# A nanobody against a DUF1694 protein

The binder covers a surface where a loop runs into a helix, beside a strand and a second helix. The target is a DUF1694 domain-containing protein from an unclassified Desulfosporosinus, possibly just one domain of it. All structures and binding effects here are computed, and none is measured.

Target: MTTDRANEIGTLSPKSRLEQALSLGGRVPELKKEERMLYLGELRERVIRKLSKKQVANPSIFPEIKEALKDKRTIKMLINGDLSYKFTDKYIKLAKEVGKPFTIIHNSELKGDTGLAVISDQAIDITNIDI

Starting nanobody, numbered sequentially: QVQLQESGGGSVQAGGSLRLSCVASGSIVSTYAIDWYRQAPGKQRELVAGIAVSGRIYYGDFVKGRFTISRDNAKNTVYLQMDSLKPEDTAVYYCAANPEDAILISDAYWGHGTQVTVSS

Predicted complex (target, then binder):
């Protein structure tokens, strides 16, 4: 068995999920690593809202991010460290205004287009995290 | 294309001050967002301060009012005034020029850096 298998978890039957767990045999950290690289180091299930890199570069603040920062479940905002600070500064100021911490993520292994993510410390599984 | 040269680094006692200069050539400095970054051995680069094309100024959280960025268009130079220096500020300091339409710092033009060493 290789460690590189792909899997469509959202469509799996209960039996298939058991078979997936058995076949992965301790490879769960690798699958979580790939997912974490898409969401600035965080699991998708913990993301309340995210912006793409281009959305962060928009001159206007998306109001959904202020709402997400005010959410009681929100523990912090993550920012992609490859973005120019001329675009992220407005969201950093917003997080400070709301009273939530932020972390700038510097990781060359990041994948996808995520520029900013508002996250929880709990699995919340919000269906629509994009704007 | 713009070229950047940092200067003004050196050794100083804790509590002291230094002024770094970032002199641009080959282009007008005010057409770029100019950032100062620093990197200590074994650490990732982190934002110190920046000035956008518009003149808007931003600082890294650790700065806490100790550093001031400014731009002198006549000299084509951006300055970083560093006061109340701490041993933790020891690093190589780099300036970076971000084209106005660039979203990513990876697309910036970087200087070669200047060493700042703060003794306790």
């Amino acid at each position: 068995m290789t460690t590189d298998r792909a899997n469509e978890i959202g469509t799996l039957s209960p039996k298939s999920r058991l078979e997936q767990a058995l076949s992965l045999g301790g490879r769960v950290p690798e699958l979580k690593k790939e997912e974490r690289m898409l969401y600035l180091g965080e699991l998708r299930e913990r993301v309340i809202r995210k912006l793409s890199k281009k959305q962060v570069a928009n001159p206007s603040i998306f109001p959904e991010i202020k709402e997400a920062l005010k959410d009681k479940r929100t523990i912090k905002m993550l920012i992609n460290g490859d973005l120019s600070y001329k675009f992220t500064d407005k969201y950093i100021k917003l997080a400070k205004e709301v009273g939530k911490p932020f972390t700038i993520i510097h990781n060359s292994e990041l994948k996808g287009d995520t520029g900013l993510a508002v996250i929880s410390d709990q699995a919340i599984d919000i269906t629509n995290i994009d704007i | 294309q713009v070229q950047l040269q940092e200067s003004g680094g050196g050794s100083v006692q804790a509590g002291g001050s230094l002024r770094l200069s970032c002199v641009a050539s080959g282009s007008i400095v005010s057409t770029y967002a100019i950032d100062w970054y620093r990197q200590a051995p074994g650490k990732q680069r982190e934002l110190v301060a920046g000035i956008a094309v518009s003149g808007r100024i931003y600082y890294g959280d650790f700065v806490k009012g100790r550093f001031t960025i400014s731009r002198d268009n006549a000299k084509n130079t951006v300055y970083l005034q560093m006061d109340s220096l701490k041993p933790e500020d020891t690093a190589v300091y780099y300036c970076a020029a971000n084209p106005e339409d660039a979203i990513l710092i990876s697309d910036a033009y970087w200087g070669h850096g200047t060493q700042v060493t703060v003794s306790s």

Each variant is compared with the parent, the best design so far. Replacements are always in the binder.

## The loops near target Lys86

What is the binding consequence of tyrosine in place of Pro99, in CDR3?

Prediction: Enhanced binding. Both residues hydrogen-bond to target Lys86 through their backbone, so the contacts leave the gain unexplained. Removing proline's constraint may help the loop settle. Tyr99 joins the parent.

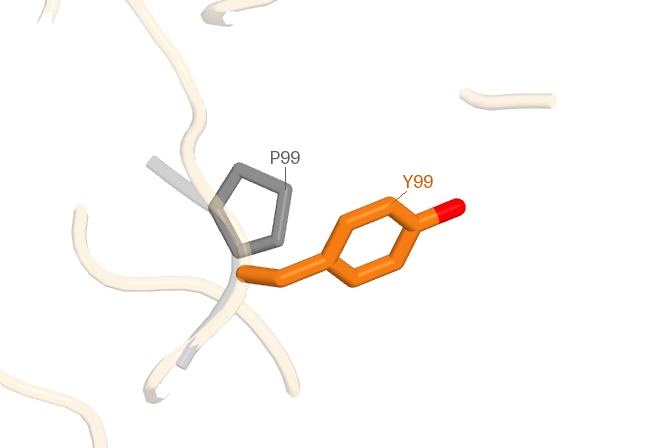
Tyrosine in place of Pro99, with old side chains gray, new ones orange and target residues blue, though none is close enough to draw here. Only one of the repeated predictions is pictured each time, with dashes for its possible hydrogen bonds; the text goes by what most predictions agree on, which may be fewer bonds.

What are histidine in place of Asn98, glutamate in place of Asp101, leucine in place of Ile103 and methionine in place of Leu104 likely to do to binding?

Prediction: Diminish it greatly. No reliable complex emerges. In the parent's CDR3, Asn98 and Asp101 only graze target Lys86, while Ile103 rests against target Lys54, Ala57 and Phe87, and Leu104 against target Asp82. Disturbed packing is plausible, but no single replacement can be blamed.

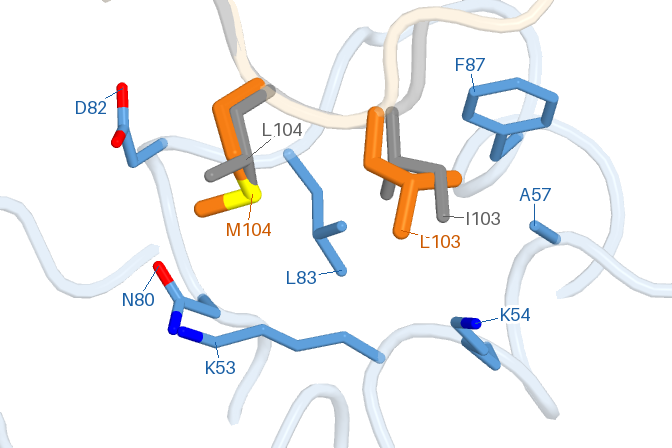
Leucine at 103 and methionine at 104, near target Ala57, Asp82 and Phe87.

Is valine in place of Ala33, with tryptophan in place of Asp101, neutral for binding?

Prediction: No, it is beneficial. Val33 in CDR1 lies against target Lys86 as alanine does, perhaps offering more nonpolar surface. Trp101 finds no lasting contact, and binder Tyr99 loses its hydrogen bond. Neither replacement can claim the gain alone, and both are carried forward.

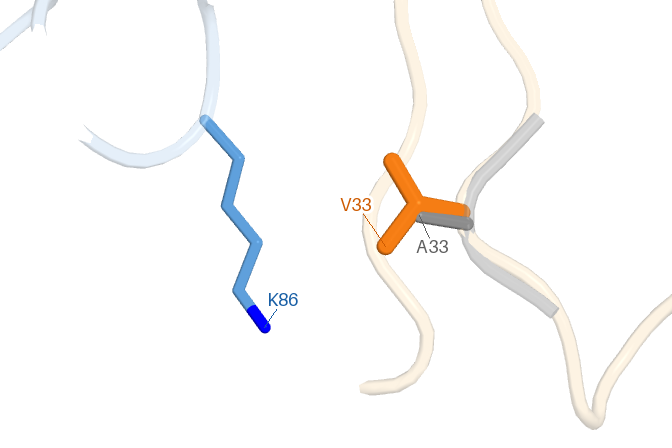
Valine in place of Ala33, beside target Lys86.

## CDR2 and the CDR3 backbone

Does phenylalanine in place of Tyr58, in CDR2, cost any binding?

Prediction: Yes, much binding is lost. Tyrosine touches target Tyr85 and Lys86, whereas phenylalanine keeps only Tyr85. Binder Arg56 also loses its hydrogen bond to the backbone of target Lys86. The hydroxyl's reach or polarity may help seat this loop.

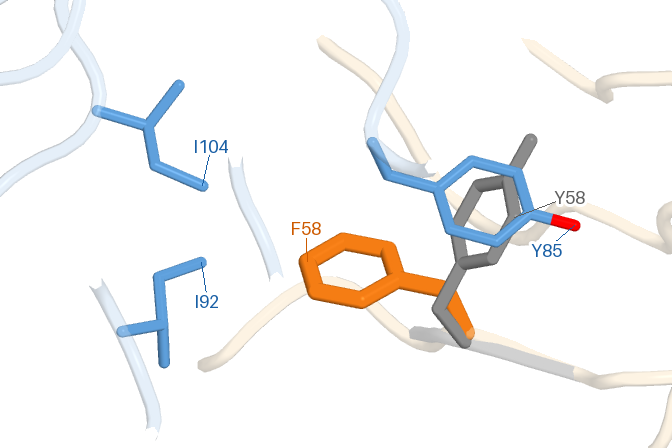
Phenylalanine in place of Tyr58, with the parent overlaid on the new pose, near target Tyr85, Ile92 and Ile104.

If a variant with lysine in place of Ile105, in CDR3, were built, would it beat the parent?

Prediction: Probably not; it would fall far short. The parent's Ile105 leans on target Asp82 and shares a backbone hydrogen bond with it. With lysine, no dependable pose is found, so a positive charge near an aspartate is evidently not enough in this parent.

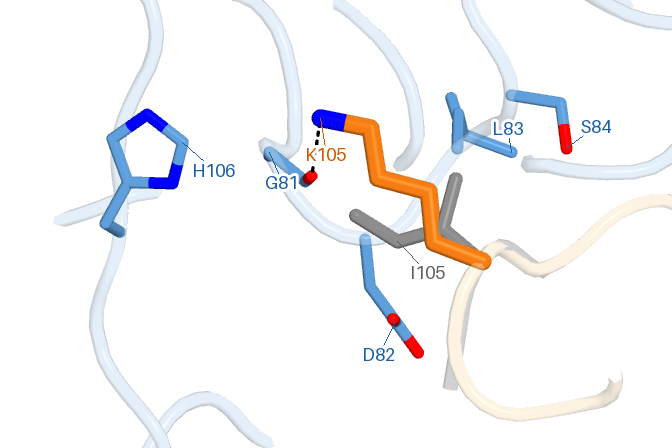
Lysine in place of Ile105, near target Asp82, Ser84 and His106.

How does binding respond to tryptophan in place of Arg56, together with lysine in place of Ile105?

Prediction: Sharply reduced binding. The complex is again uncertain. Tryptophan cannot supply Arg56's salt bridge to target Asp89, but Lys105 alone has the same outcome, so tryptophan's share is unknown.

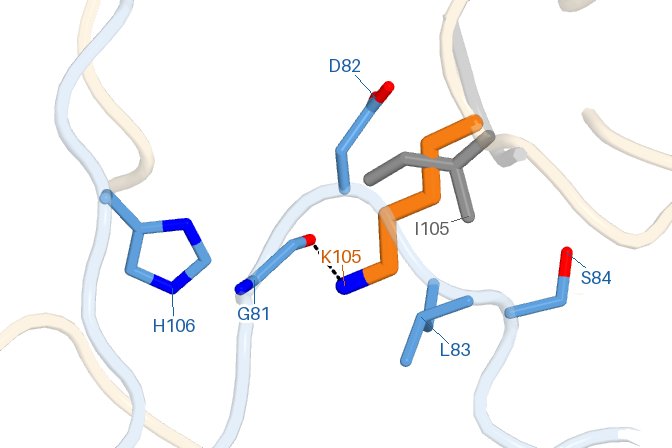
Lysine at 105 in the double variant, near target Asp82, Ser84 and His106.

What is tryptophan in place of Tyr58 likely to do to binding?

Prediction: Likely enhance it. Tryptophan keeps both of tyrosine's partners, target Tyr85 and Lys86. Given the phenylalanine result, this site seems to prefer a far-reaching aromatic side chain with a hydrogen-bond donor. Trp58 enters the parent.

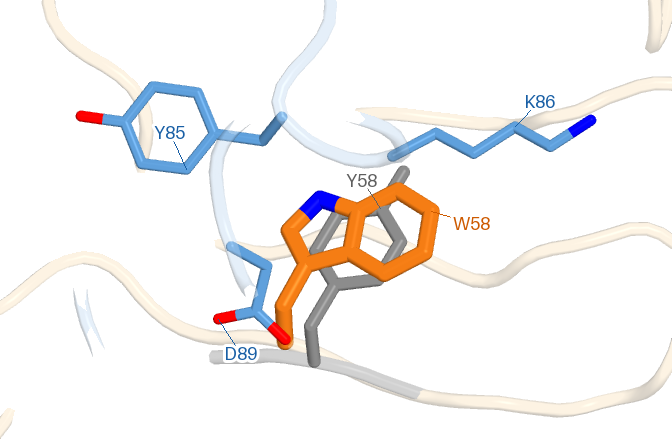
Tryptophan in place of Tyr58, beside target Tyr85, Lys86 and Asp89.

## CDR3 along target Asp82 to Ser84

Is glutamate in place of Ala102, with isoleucine in place of Leu104, a neutral change?

Prediction: No, it is detrimental. Glutamate, like alanine, only brushes target Ser84 and Phe87. Leucine's packing against target Asp82 gives way to glancing contacts with target Lys53, Asp82 and Leu83, a loosening that may explain the loss.

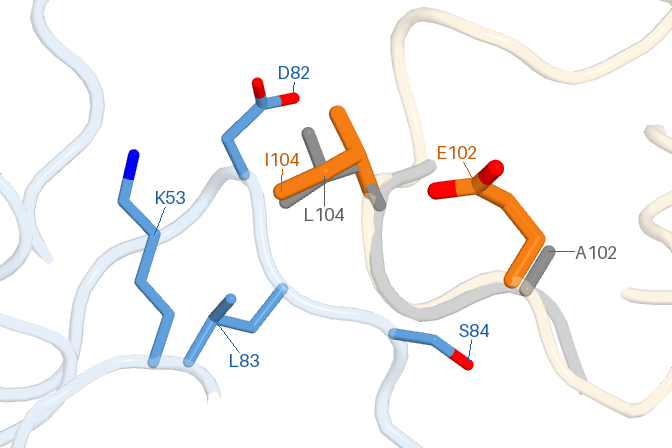
Glutamate at 102 and isoleucine at 104, near target Lys53, Asp82 and Ser84.

Does isoleucine in place of Leu104, on its own, cost any binding?

Prediction: Yes, a great deal. Isoleucine still meets target Asp82, but binder Ser106 loses both its backbone and side-chain hydrogen bonds to that residue. Branching next to the backbone may distort the loop. The previous variant's smaller loss suggests that Glu102 partly compensates.

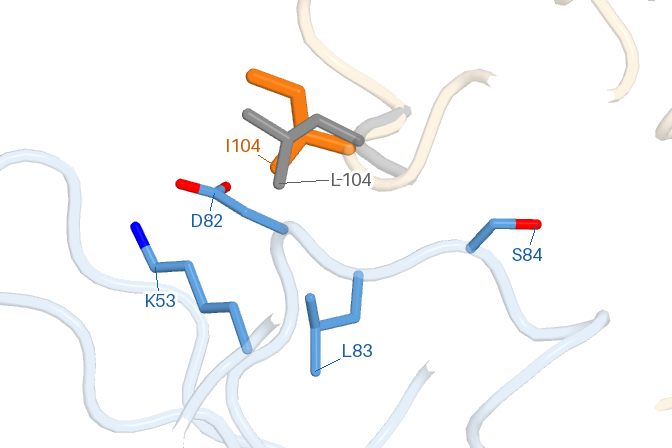
Isoleucine in place of Leu104, near target Lys53, Asp82 and Leu83.

Would a variant with glutamate in place of Ala102, lysine in place of Ile105, glutamine in place of Ser106 and tryptophan in place of Asp107 beat the parent?

Prediction: Most likely, and by a wide margin. The pose shifts. Glu102 gains a hydrogen bond from its backbone to target Ser84. Lys105 keeps the backbone bond to target Asp82 and now lies along Asp82 through Tyr85. Gln106 gives up serine's bonds to target Asp82, but Trp107, where aspartate had no stable partner, hydrogen-bonds to that residue and packs against target His106.

Elsewhere, binder Val33 and Asp35 engage target Tyr85. Binder Gln44 stops packing against target His106, and binder Arg56 and Trp58 lose contacts with target Lys86. Lysine's earlier losses suggest that it depends on its new neighbours. The gain belongs to all four replacements together, and this variant becomes the parent.

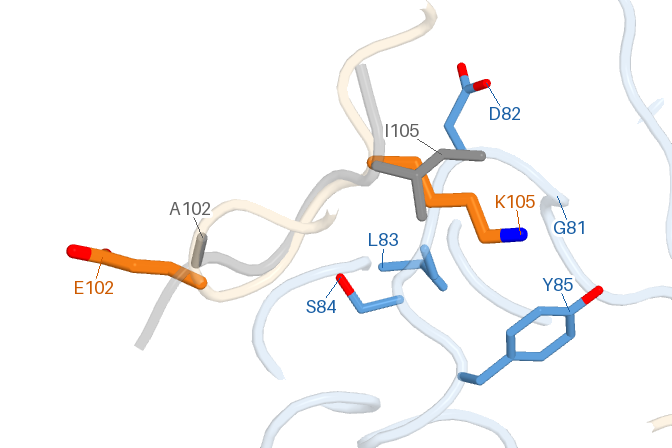
Glutamate at 102 and lysine at 105, along target Gly81 to Tyr85.

## The loops around target Ser84 to Asp89

What is the binding consequence of glutamate in place of Asp35, glutamate in place of Gly50, methionine in place of Arg56 and tyrosine in place of Glu100?

Prediction: Greatly reduced binding. No convincing pose remains. In the parent, Asp35 (CDR1) and Glu100 (CDR3) hydrogen-bond to target Tyr85, Gly50 (CDR2) skims it, and Arg56 pairs with target Asp89. Crowding and a lost salt bridge are both possible causes.

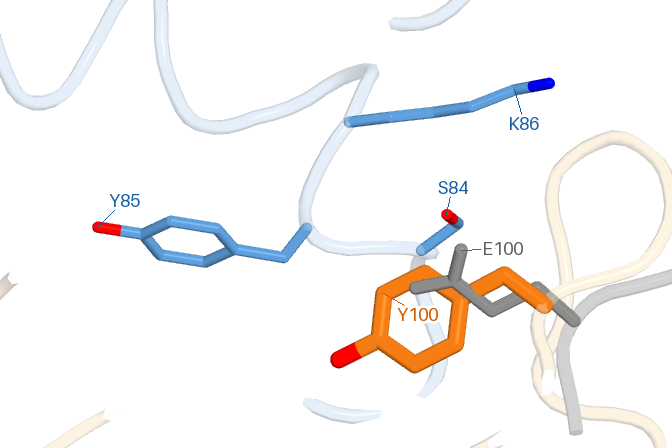
Tyrosine in place of Glu100, near target Ser84, Tyr85 and Lys86.

What is tyrosine in place of Glu102 likely to do to binding?

Prediction: Diminish it severely. The binder has no reliable placement. Glu102 bonds to target Ser84 through its backbone, which tyrosine could also do, so the contacts offer no clear explanation. A bulky ring may alter the loop's shape.

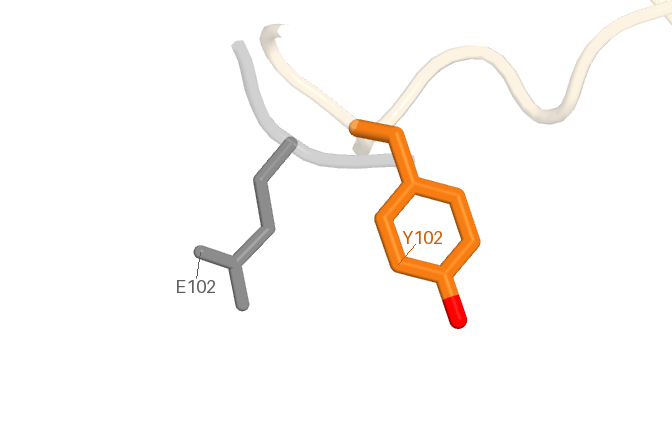
Tyrosine in place of Glu102, with no target residue close enough to draw.

Is serine in place of Gly50, with phenylalanine in place of Leu104, neutral for binding?

Prediction: No, it is highly detrimental. The pose becomes uncertain. The parent's Leu104 fits against target Asp82 and Leu83, its backbone bonded to Ser84, while Gly50 sits just off target Tyr85. Either larger side chain might crowd the interface.

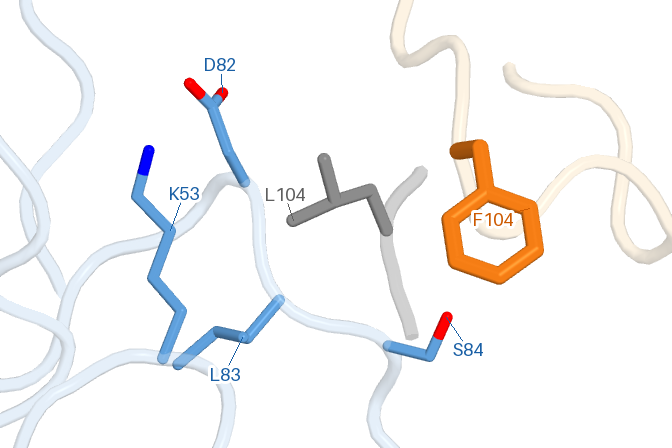
Phenylalanine in place of Leu104, overlaid on the parent's pose, near target Asp82, Leu83 and Ser84.

Does tyrosine in place of Arg56 cost any binding?

Prediction: Yes, the loss is large. No trustworthy complex is found. Tyrosine removes a like charge near target Lys93, but also the salt bridge to target Asp89, which appears to matter more.

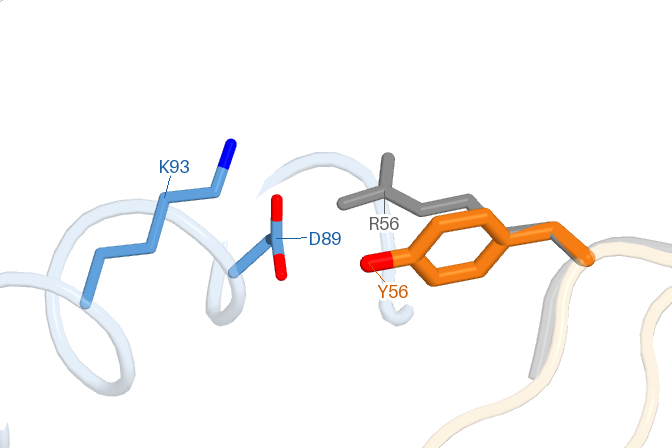
Tyrosine in place of Arg56, overlaid on the parent's pose, near target Asp89 and Lys93.

If built, would a variant with valine in place of Glu100 and leucine in place of Ile103 beat the parent?

Prediction: Probably not; it would fall far behind. Its placement is unresolved. Valine lacks the carboxylate with which Glu100 bonds to the backbone of target Tyr85. Leucine may also fit target Ala57 and Phe87 less well than isoleucine, but the two effects cannot be separated.

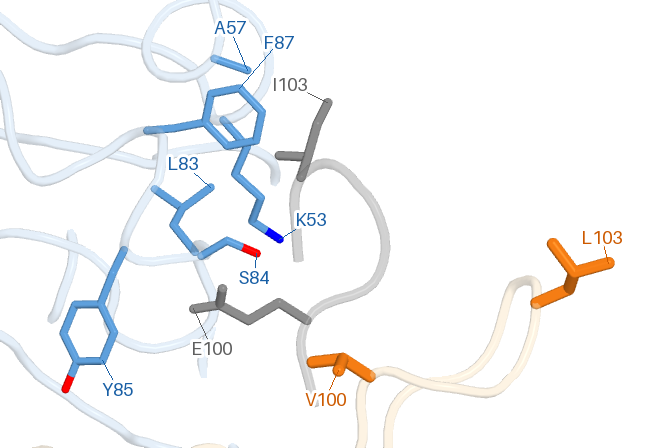
Valine at 100 and leucine at 103, overlaid on the parent's pose, near target Ala57, Tyr85 and Phe87.

## The whole interface

The best design carries Val33, Trp58, Tyr99, Trp101, Glu102, Lys105, Gln106 and Trp107. It is predicted to bind far better than the starting nanobody, with a confidently modelled interface.

Final sequence: QVQLQESGGGSVQAGGSLRLSCVASGSIVSTYVIDWYRQAPGKQRELVAGIAVSGRIWYGDFVKGRFTISRDNAKNTVYLQMDSLKPEDTAVYYCAANYEWEILKQWAYWGHGTQVTVSS

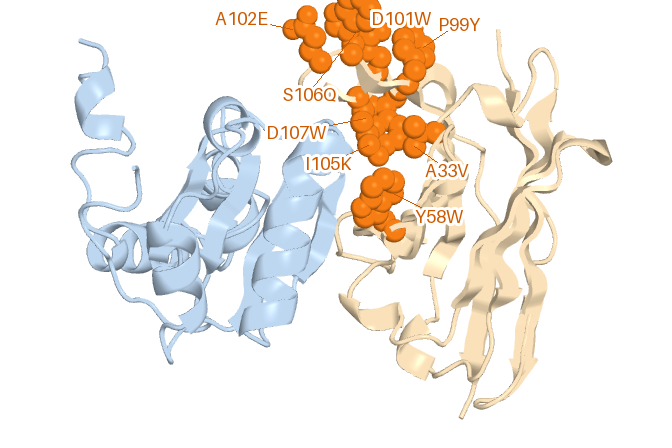
The final complex, with the target pale blue, the binder pale orange and changed side chains as orange spheres.

The predictions favor a CDR3 whose backbone bonds along target Asp82 to Ser84. Its preferred side chains are aliphatic Ile103 against target Ala57 and Phe87, Leu104 against target Asp82 and Leu83, and the combination of Glu102, Lys105, Gln106 and Trp107. Around target Tyr85, they favor keeping acidic Asp35 and Glu100 and small Gly50, although these are only tested in groups.

Target Asp89 appears to want a positive partner at binder position 56 and a large aromatic donor at 58, where tryptophan ends up hydrogen-bonded to it. The framework completes the interface, with binder Arg45 and Leu47 pairing backbones with target His106 and Ile104.

The predictions argue against tyrosine at binder positions 56 or 102, phenylalanine at 58, isoleucine at 104, and lysine at 105 without its accompanying replacements.